Engineer: An aspartate on a loop, beside a patch of leucines, marks this site on the UPF0102 protein IPG76_12655 from an Acidobacteriota bacterium. The binder is a 64-residue, three-helix miniprotein.

The target is: MLTLFRRSNRKLNAKSHLELGRLGEALAIDFLKKNQYRIIAVNYTAPIGHSLSGRQISGEIDIIALDESSEPFILTFIEVKARSSVKIATPQAAVDLRKQRQIIRTSKVFRRTLGLQNDPFRFDVISVMISHDGESRIELLRDYFSDLDFRKVRWLDLPC

The starting binder is: DDEELRREFKRLALNLAEISGRDKEEALRFFEEYAPEMLEKNKNEPPKEVLRKFRYLFIRRFFQ

Folding the sequences together gives this model.
Amino acid sequence: MLTLFRRSNRKLNAKSHLELGRLGEALAIDFLKKNQYRIIAVNYTAPIGHSLSGRQISGEIDIIALDESSEPFILTFIEVKARSSVKIATPQAAVDLRKQRQIIRTSKVFRRTLGLQNDPFRFDVISVMISHDGESRIELLRDYFSDLDFRKVRWLDLPC
Amino acid sequence: DDEELRREFKRLALNLAEISGRDKEEALRFFEEYAPEMLEKNKNEPPKEVLRKFRYLFIRRFFQ
């Protein structure tokens, strides 16, 4: 278990968010390994396009792993959502649609690079809630979103 | 043909090592160790299926 309480200074709120994200990622990796995932890459980045000015746009995926908990083994692209606990229940795993599109695009680059275009894959989310006393609660949300969700919102799928 | 498929195994191994931040020399040693066996055991199968088997064998063995 990680202990990060040394400099809990509210003046350094931006640094607290970075530390929370890194702690959440480490906890997620440990959790995945204990649940029969095999880690392939952490903080993967790849070019996914260009802006109108010609600048390269990059995508990011927090964790890429092979889910070996059942057969067939499935390539997974995992987003980590780390949060501090509060008294009030909060949404645990929201990933906005812009982030979902970016992850999907980035996963296509990864899969094409390794010739995995025709192999099964999935998008998971790990929610990490870290309380003030240092306890953590981790929830793995398998198959949280898919590239098919974006196909359903295309105008071509509407009755004409 | 076996030589083209062997080159594809090597390329995949090196790409995966680079993506994962793992040692490319270690990946090459794994490739040299397992590629001949995979080619021999699967010589009657379509090249694409052999390539898929190698990718997952490599992932499972190299990324323990």
């Amino acid at each position: 278990m990680l202990t990060l309480f040394r400099r809990s200074n509210r003046k350094l709120n931006a640094k607290s968010h970075l530390e929370l994200g890194r702690l959440g990622e480490a906890l997620a990796i440990d959790f995945l390994k204990k649940n029969q995932y095999r880690i392939i890459a952490v903080n993967y980045t790849a070019p996914i396009g260009h802006s109108l000015s010609g600048r390269q746009i990059s995508g990011e995926i927090d964790i890429i792993a092979l889910d070996e908990s059942s057969e067939p083994f499935i390539l997974t692209f995992i987003e980590v959502k780390a949060r501090s606990s509060v008294k009030i229940a909060t949404p645990q795993a929201a990933v906005d649609l812009r982030k979902q599109r970016q992850i999907i695009r980035t996963s296509k680059v990864f899969r094409r690079t390794l010739g995995l275009q025709n192999d099964p894959f999935r998008f998971d989310v790990i929610s990490v809630m870290i309380s003030h006393d240092g306890e953590s609660r981790i929830e793995l949300l398998r198959d949280y979103f898919s590239d098919l969700d974006f196909r359903k919102v295309r105008w071509l799928d509407l009755p004409c | 043909d076996d030589e083209e498929l062997r080159r594809e195994f090597k390329r995949l191994a090196l790409n995966l090592a680079e993506i994962s931040g793992r040692d490319k020399e270690e990946a090459l040693r794994f490739f040299e160790e397992y590629a001949p066996e995979m080619l021999e055991k699967n010589k009657n199968e379509p090249p694409k299926e052999v390539l898929r088997k190698f990718r997952y064998l490599f992932i499972r063995r190299f990324f323990q």

How do they meet?

Analyst: All structures and binding effects here are computed predictions, not measurements. On binder helix 3, R52 and R55 form salt bridges with that aspartate, target D119, and binder Y56 hydrogen-bonds to it. Binder I59, R60 and F63 gather around target R38, while helix 1 rests against target Y44, F110, T113 and L114.

Engineer: What happens with the binder swaps Y56Q and R60F?

Analyst: Predicted binding is greatly reduced. Y56 touches target L66 as well as D119, and R60 forms a salt bridge with target E68. The variant cannot be placed reliably, and either swap could be responsible.

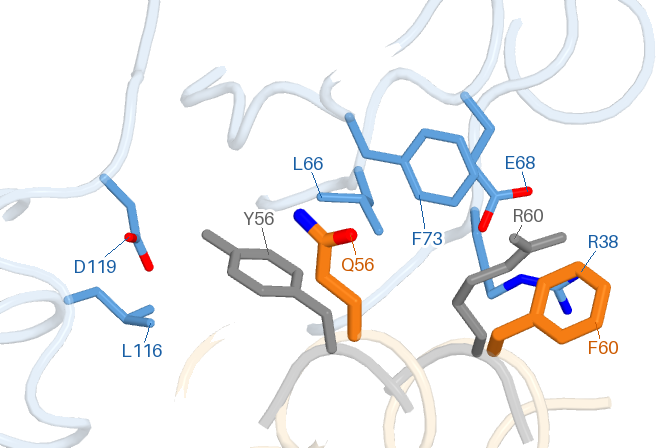
Y56Q and R60F, with old side chains gray and new ones orange, beside target R38, L66, E68 and D119 in blue. Here and below, any dashes link polar atoms that lie close in one sampled model; the discussion ignores those that don't recur across predictions.

Engineer: And N15A?

Analyst: Predicted binding is essentially unchanged, so the swap is not kept. N15 on helix 1 leans on target T113, which alanine only grazes, so that contact seems dispensable.

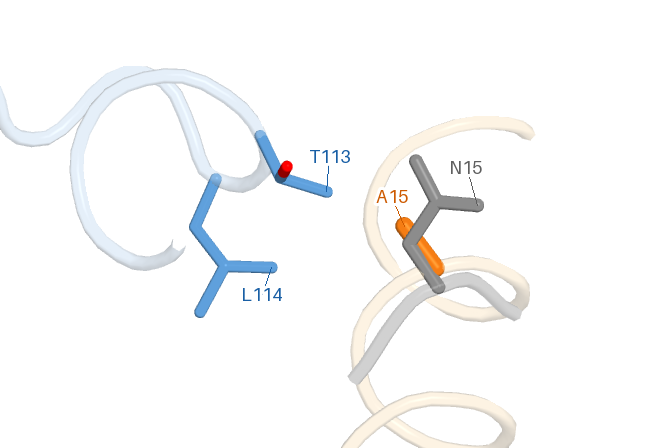
N15A beside target T113 and L114.

Engineer: What about R52Y?

Analyst: It reduces predicted binding. Neutral tyrosine cannot form arginine's salt bridge with target D119, a plausible cause, though the new pose is uncertain.

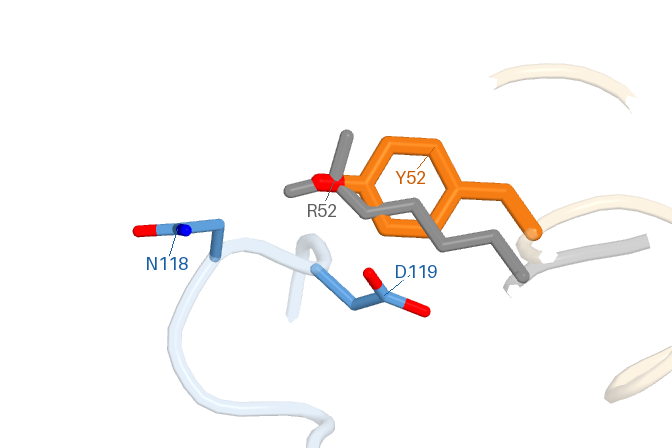
R52Y near target N118 and D119.

Engineer: Suppose R52Y comes with Q64M?

Analyst: Then predicted binding is greatly reduced, with no dependable pose. The same salt bridge is forfeited. Binder Q64, at the chain's end, only brushes target R38, so the contacts don't explain the steeper drop.

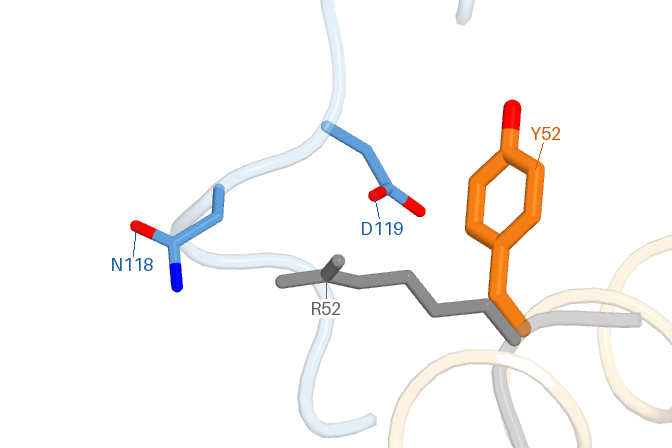
R52Y laid onto the earlier design's pose, with target N118 and D119.

Engineer: How does R60L fare?

Analyst: Predicted binding is greatly improved, making this the best design so far. Arginine pairs with target E68 but also holds a positive charge near target R38. Leucine instead nestles against target R38 and L66, probably relieving repulsion while adding nonpolar contact.

The binder also shifts. Its R52 now lies against target F73 and hydrogen-bonds to that residue's backbone, and its R55 bonds to the backbone of target L114. On helix 1, binder L12, N15 and I19 give up contacts with target L114, T113 and Y44, respectively.

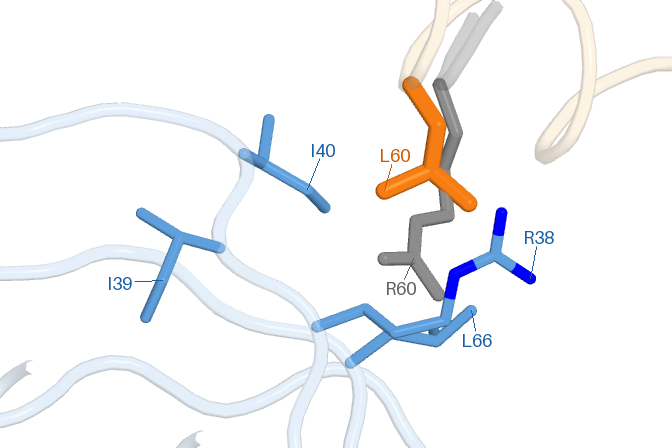
R60L, with the old binder laid onto the new pose, near target R38, I40 and L66.

Engineer: Building on that, what do R22V and F62L do?

Analyst: They improve predicted binding, and both carry forward. Binder position 22, in a loop, has no lasting target contact either way, and L62 on helix 3 gains only a glancing one with target L114. Binder I59 and F63 even lose touch with target I40 and Y44, so the contacts leave the gain unexplained.

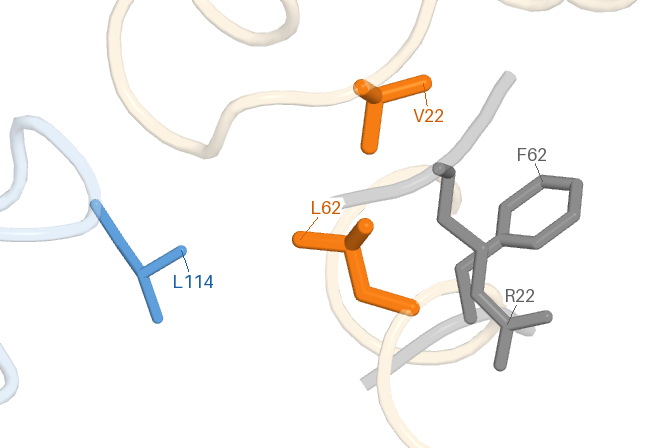
R22V and F62L, with target L114.

Engineer: What about N15A with I59F?

Analyst: This step sharply reduces predicted binding and leaves the pose unresolved. Binder N15 no longer has a steady contact, whereas I59 sits against target L114 and L116. That makes I59F the likelier cause, though the pair cannot prove it.

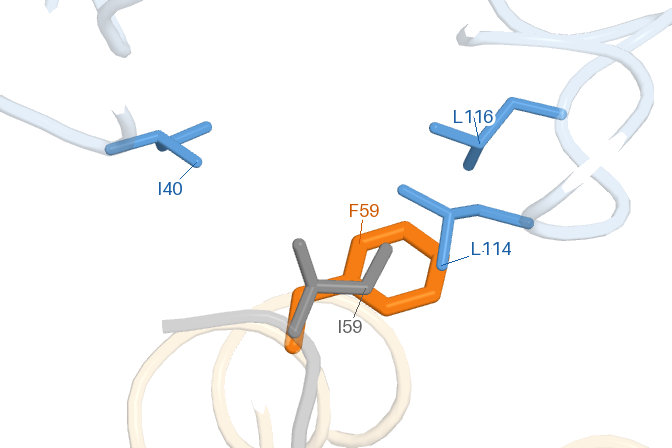
I59F laid onto the earlier design's pose, with target I40, L114 and L116.

Engineer: And I59F alone?

Analyst: Predicted binding is again greatly reduced, so this swap suffices. No trustworthy pose emerges, but a broad aromatic ring may not fit where compact, branched isoleucine meets the two target leucines.

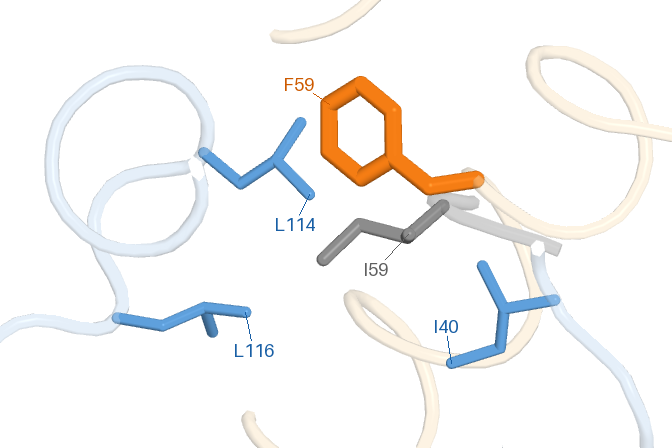
I59F beside target I40, L114 and L116.

Engineer: What comes of I59P with F63L?

Analyst: Greatly reduced predicted binding, with no reliable placement. Proline may disrupt helix 3, and leucine may cover less of the patch that binder F63 spans, namely target I40, A41, F110 and L114. The two effects cannot be separated.

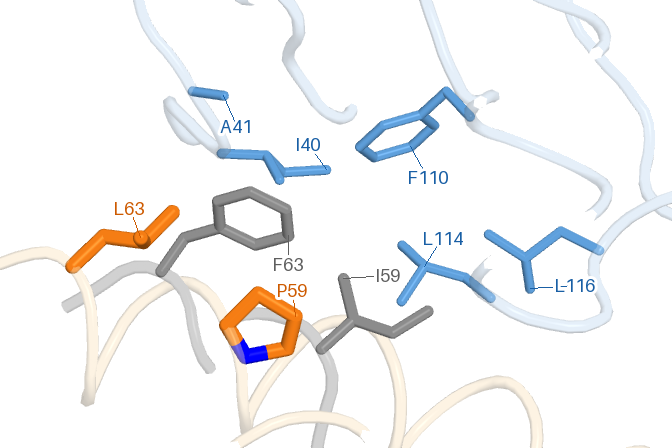
I59P and F63L with target I40, A41, F110, L114 and L116.

Engineer: How about L62Y?

Analyst: It leaves predicted binding about the same, and leucine stays. Tyrosine loses the faint touch on target L114. Binder I59 and F63 regain target I40 and Y44, while binder R55 loses a hydrogen bond to the backbone of target G115, perhaps an even trade.

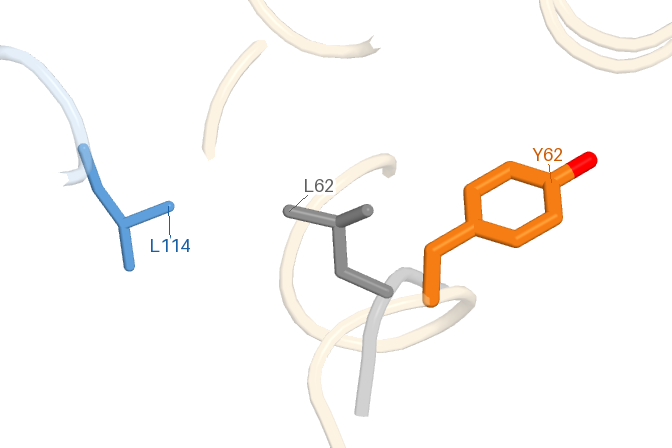
L62Y near target L114.

Engineer: What if L16V, I59M and L60A come together?

Analyst: Predicted binding is heavily reduced, and the pose is unclear. L16 only skims target L114, but I59 meets both target L114 and L116, and L60 now rests on target R38 and I40. Flexible methionine and small alanine could loosen that packing, though no swap is isolated.

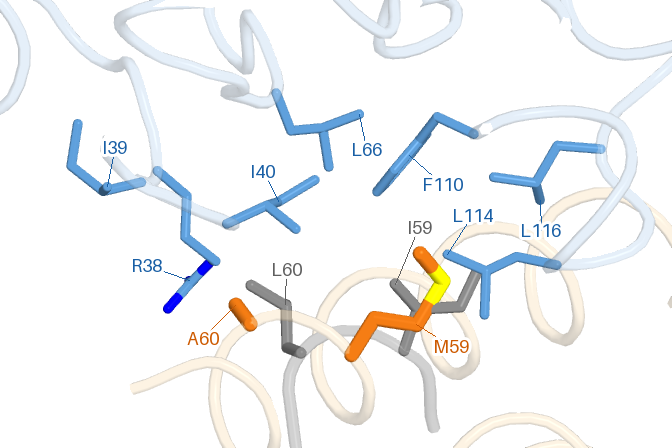
I59M and L60A with target R38, I40, L114 and L116.

Engineer: And I19W, E49W and R55T?

Analyst: Predicted binding is roughly unchanged, so none is kept. I19 touches target T113, whereas tryptophan reaches target L114 and G115. Threonine loses R55's hydrogen bonds to those two backbones and scarcely reaches target L116. Binder position 49 holds no steady contact either way. Gains and losses may cancel.

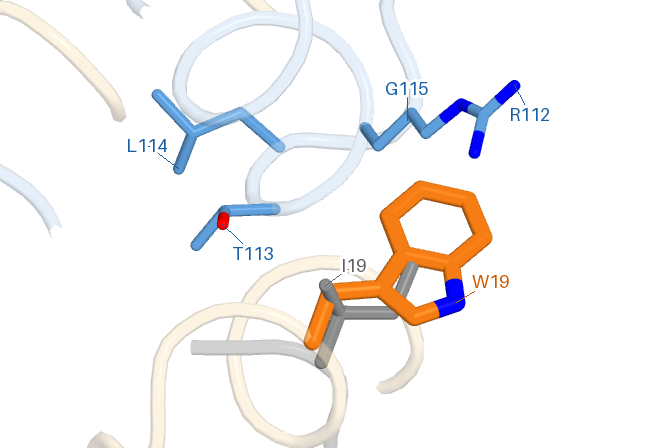
I19W beside target T113, L114 and G115.

Engineer: What does the step with D1S, N15A and S20T give?

Analyst: Improved predicted binding, so all three join the best design so far. Binder positions 1 and 15 have no persistent contact before or after, and T20 lightly touches target T113 as well as the L114 that serine grazes. Binder E45 and E49 come near target E71, which would ordinarily repel them. The contacts offer no clear reason for the improvement.

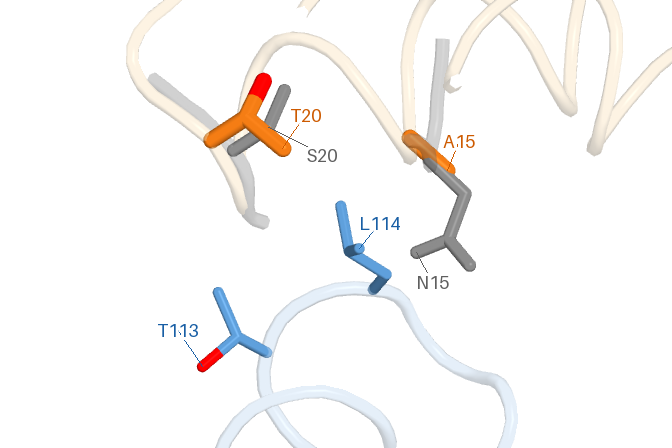
S20T and N15A near target T113 and L114.

Engineer: What about E32R, E49D and I59F?

Analyst: Together they greatly reduce predicted binding, leaving no credible pose. E32 on helix 2 has no stable target contact, and E49 lies near target E71. Disturbed packing on target L114 and L116 is the main suspect, given I59F's earlier result.

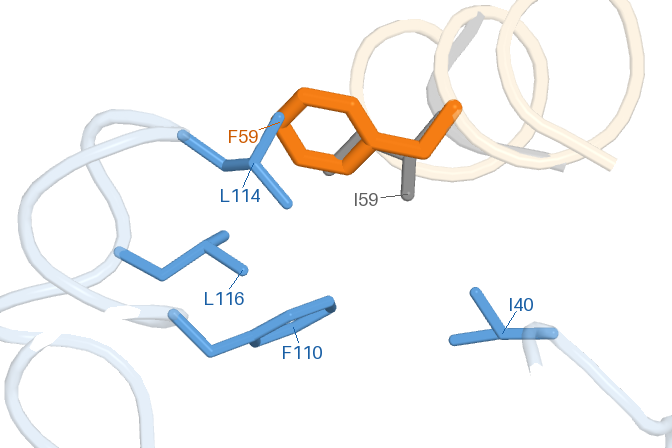
I59F laid onto the earlier design's pose, with target I40, F110, L114 and L116.

Engineer: And I59F by itself in this design?

Analyst: Predicted binding is greatly reduced here too, without the other two swaps. The pose is uncertain, but the surface at target L114 and L116 seems to need a particular shape as well as nonpolar character.

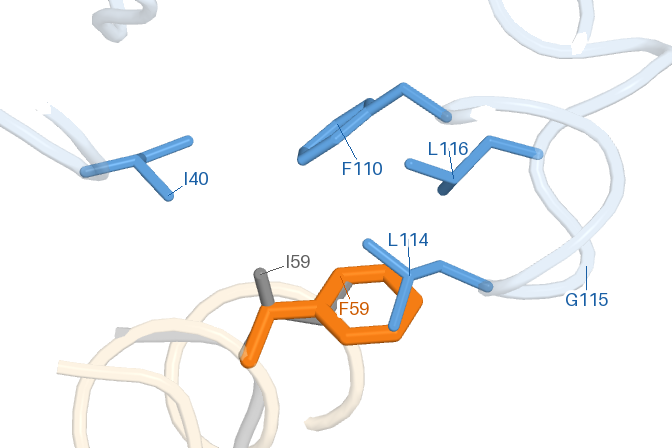
I59F laid onto the earlier design's pose, with target F110, L114, G115 and L116.

Engineer: How do R52V and K53W fare?

Analyst: The pair strongly reduces predicted binding, and no firm placement results. Both original residues lie against target F73, and R52 also bonds to its backbone and pairs with target D119. Valine's side chain can make neither polar link, though tryptophan's bulk may contribute too.

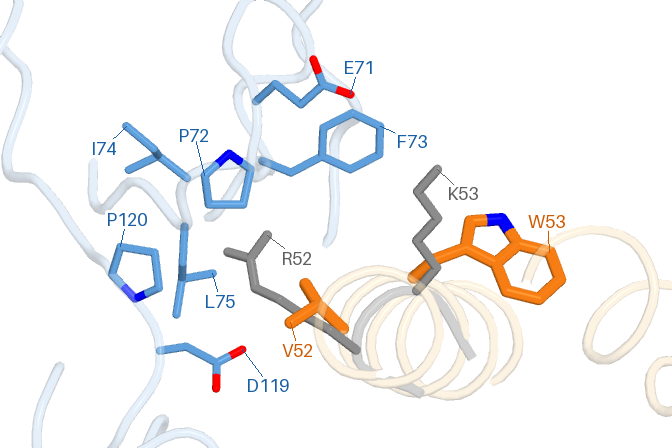
R52V and K53W with target E71, F73, L75 and D119.

Engineer: What does E49D do alone?

Analyst: Predicted binding is reduced, so glutamate stays. The shorter aspartate on helix 3 no longer sits near target E71, and neither does binder E45. Separating like charges should help, so the contacts don't account for this loss.

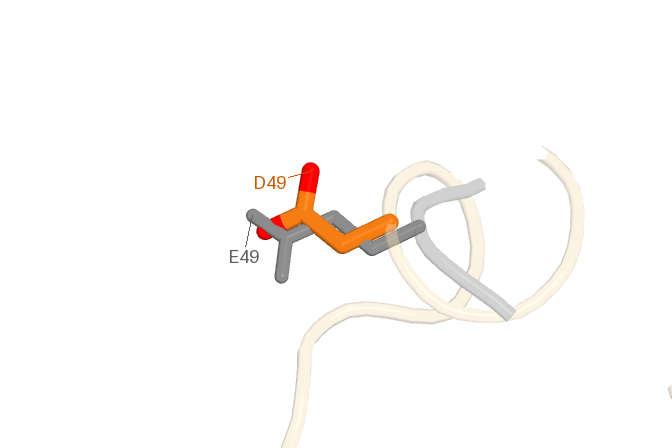
E49D, with no target residue close enough to be drawn.

Engineer: Which design is best overall?

Analyst: The one carrying D1S, N15A, S20T, R22V, R60L and F62L, whose predicted binding is greatly improved over the start, with a confidently modelled interface.

Its sequence is: SDEELRREFKRLALALAEITGVDKEEALRFFEEYAPEMLEKNKNEPPKEVLRKFRYLFILRLFQ

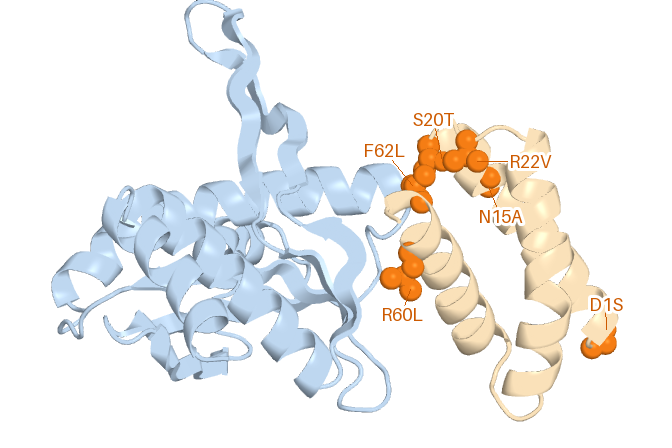
The whole final complex, with the target pale blue, the binder pale orange and side chains that differ from the start as orange spheres.

Engineer: So what does this target want from a binder?

Analyst: The predictions favor an interface carried by helix 3, with a polar stretch and a nonpolar one. In the first, binder R52 and Y56 engage target F73 and D119, suggesting a long positive side chain and an aromatic hydrogen-bond donor. Binder R55 bonds to the backbone of target L114 and G115, though it is replaceable in one combination.

In the second, they favor isoleucine at binder position 59 against target L114 and L116, leucine at 60 against target R38 and I40, and phenylalanine at 63 across target I40, A41, Y44, F110 and L114. Binder Y56 and F63 are never swapped alone, so their case rests mainly on contacts.

They argue against arginine at binder position 60 beside target R38, phenylalanine at binder position 59, shortening binder E49 to aspartate, and giving up the salt bridge from binder R52 to target D119.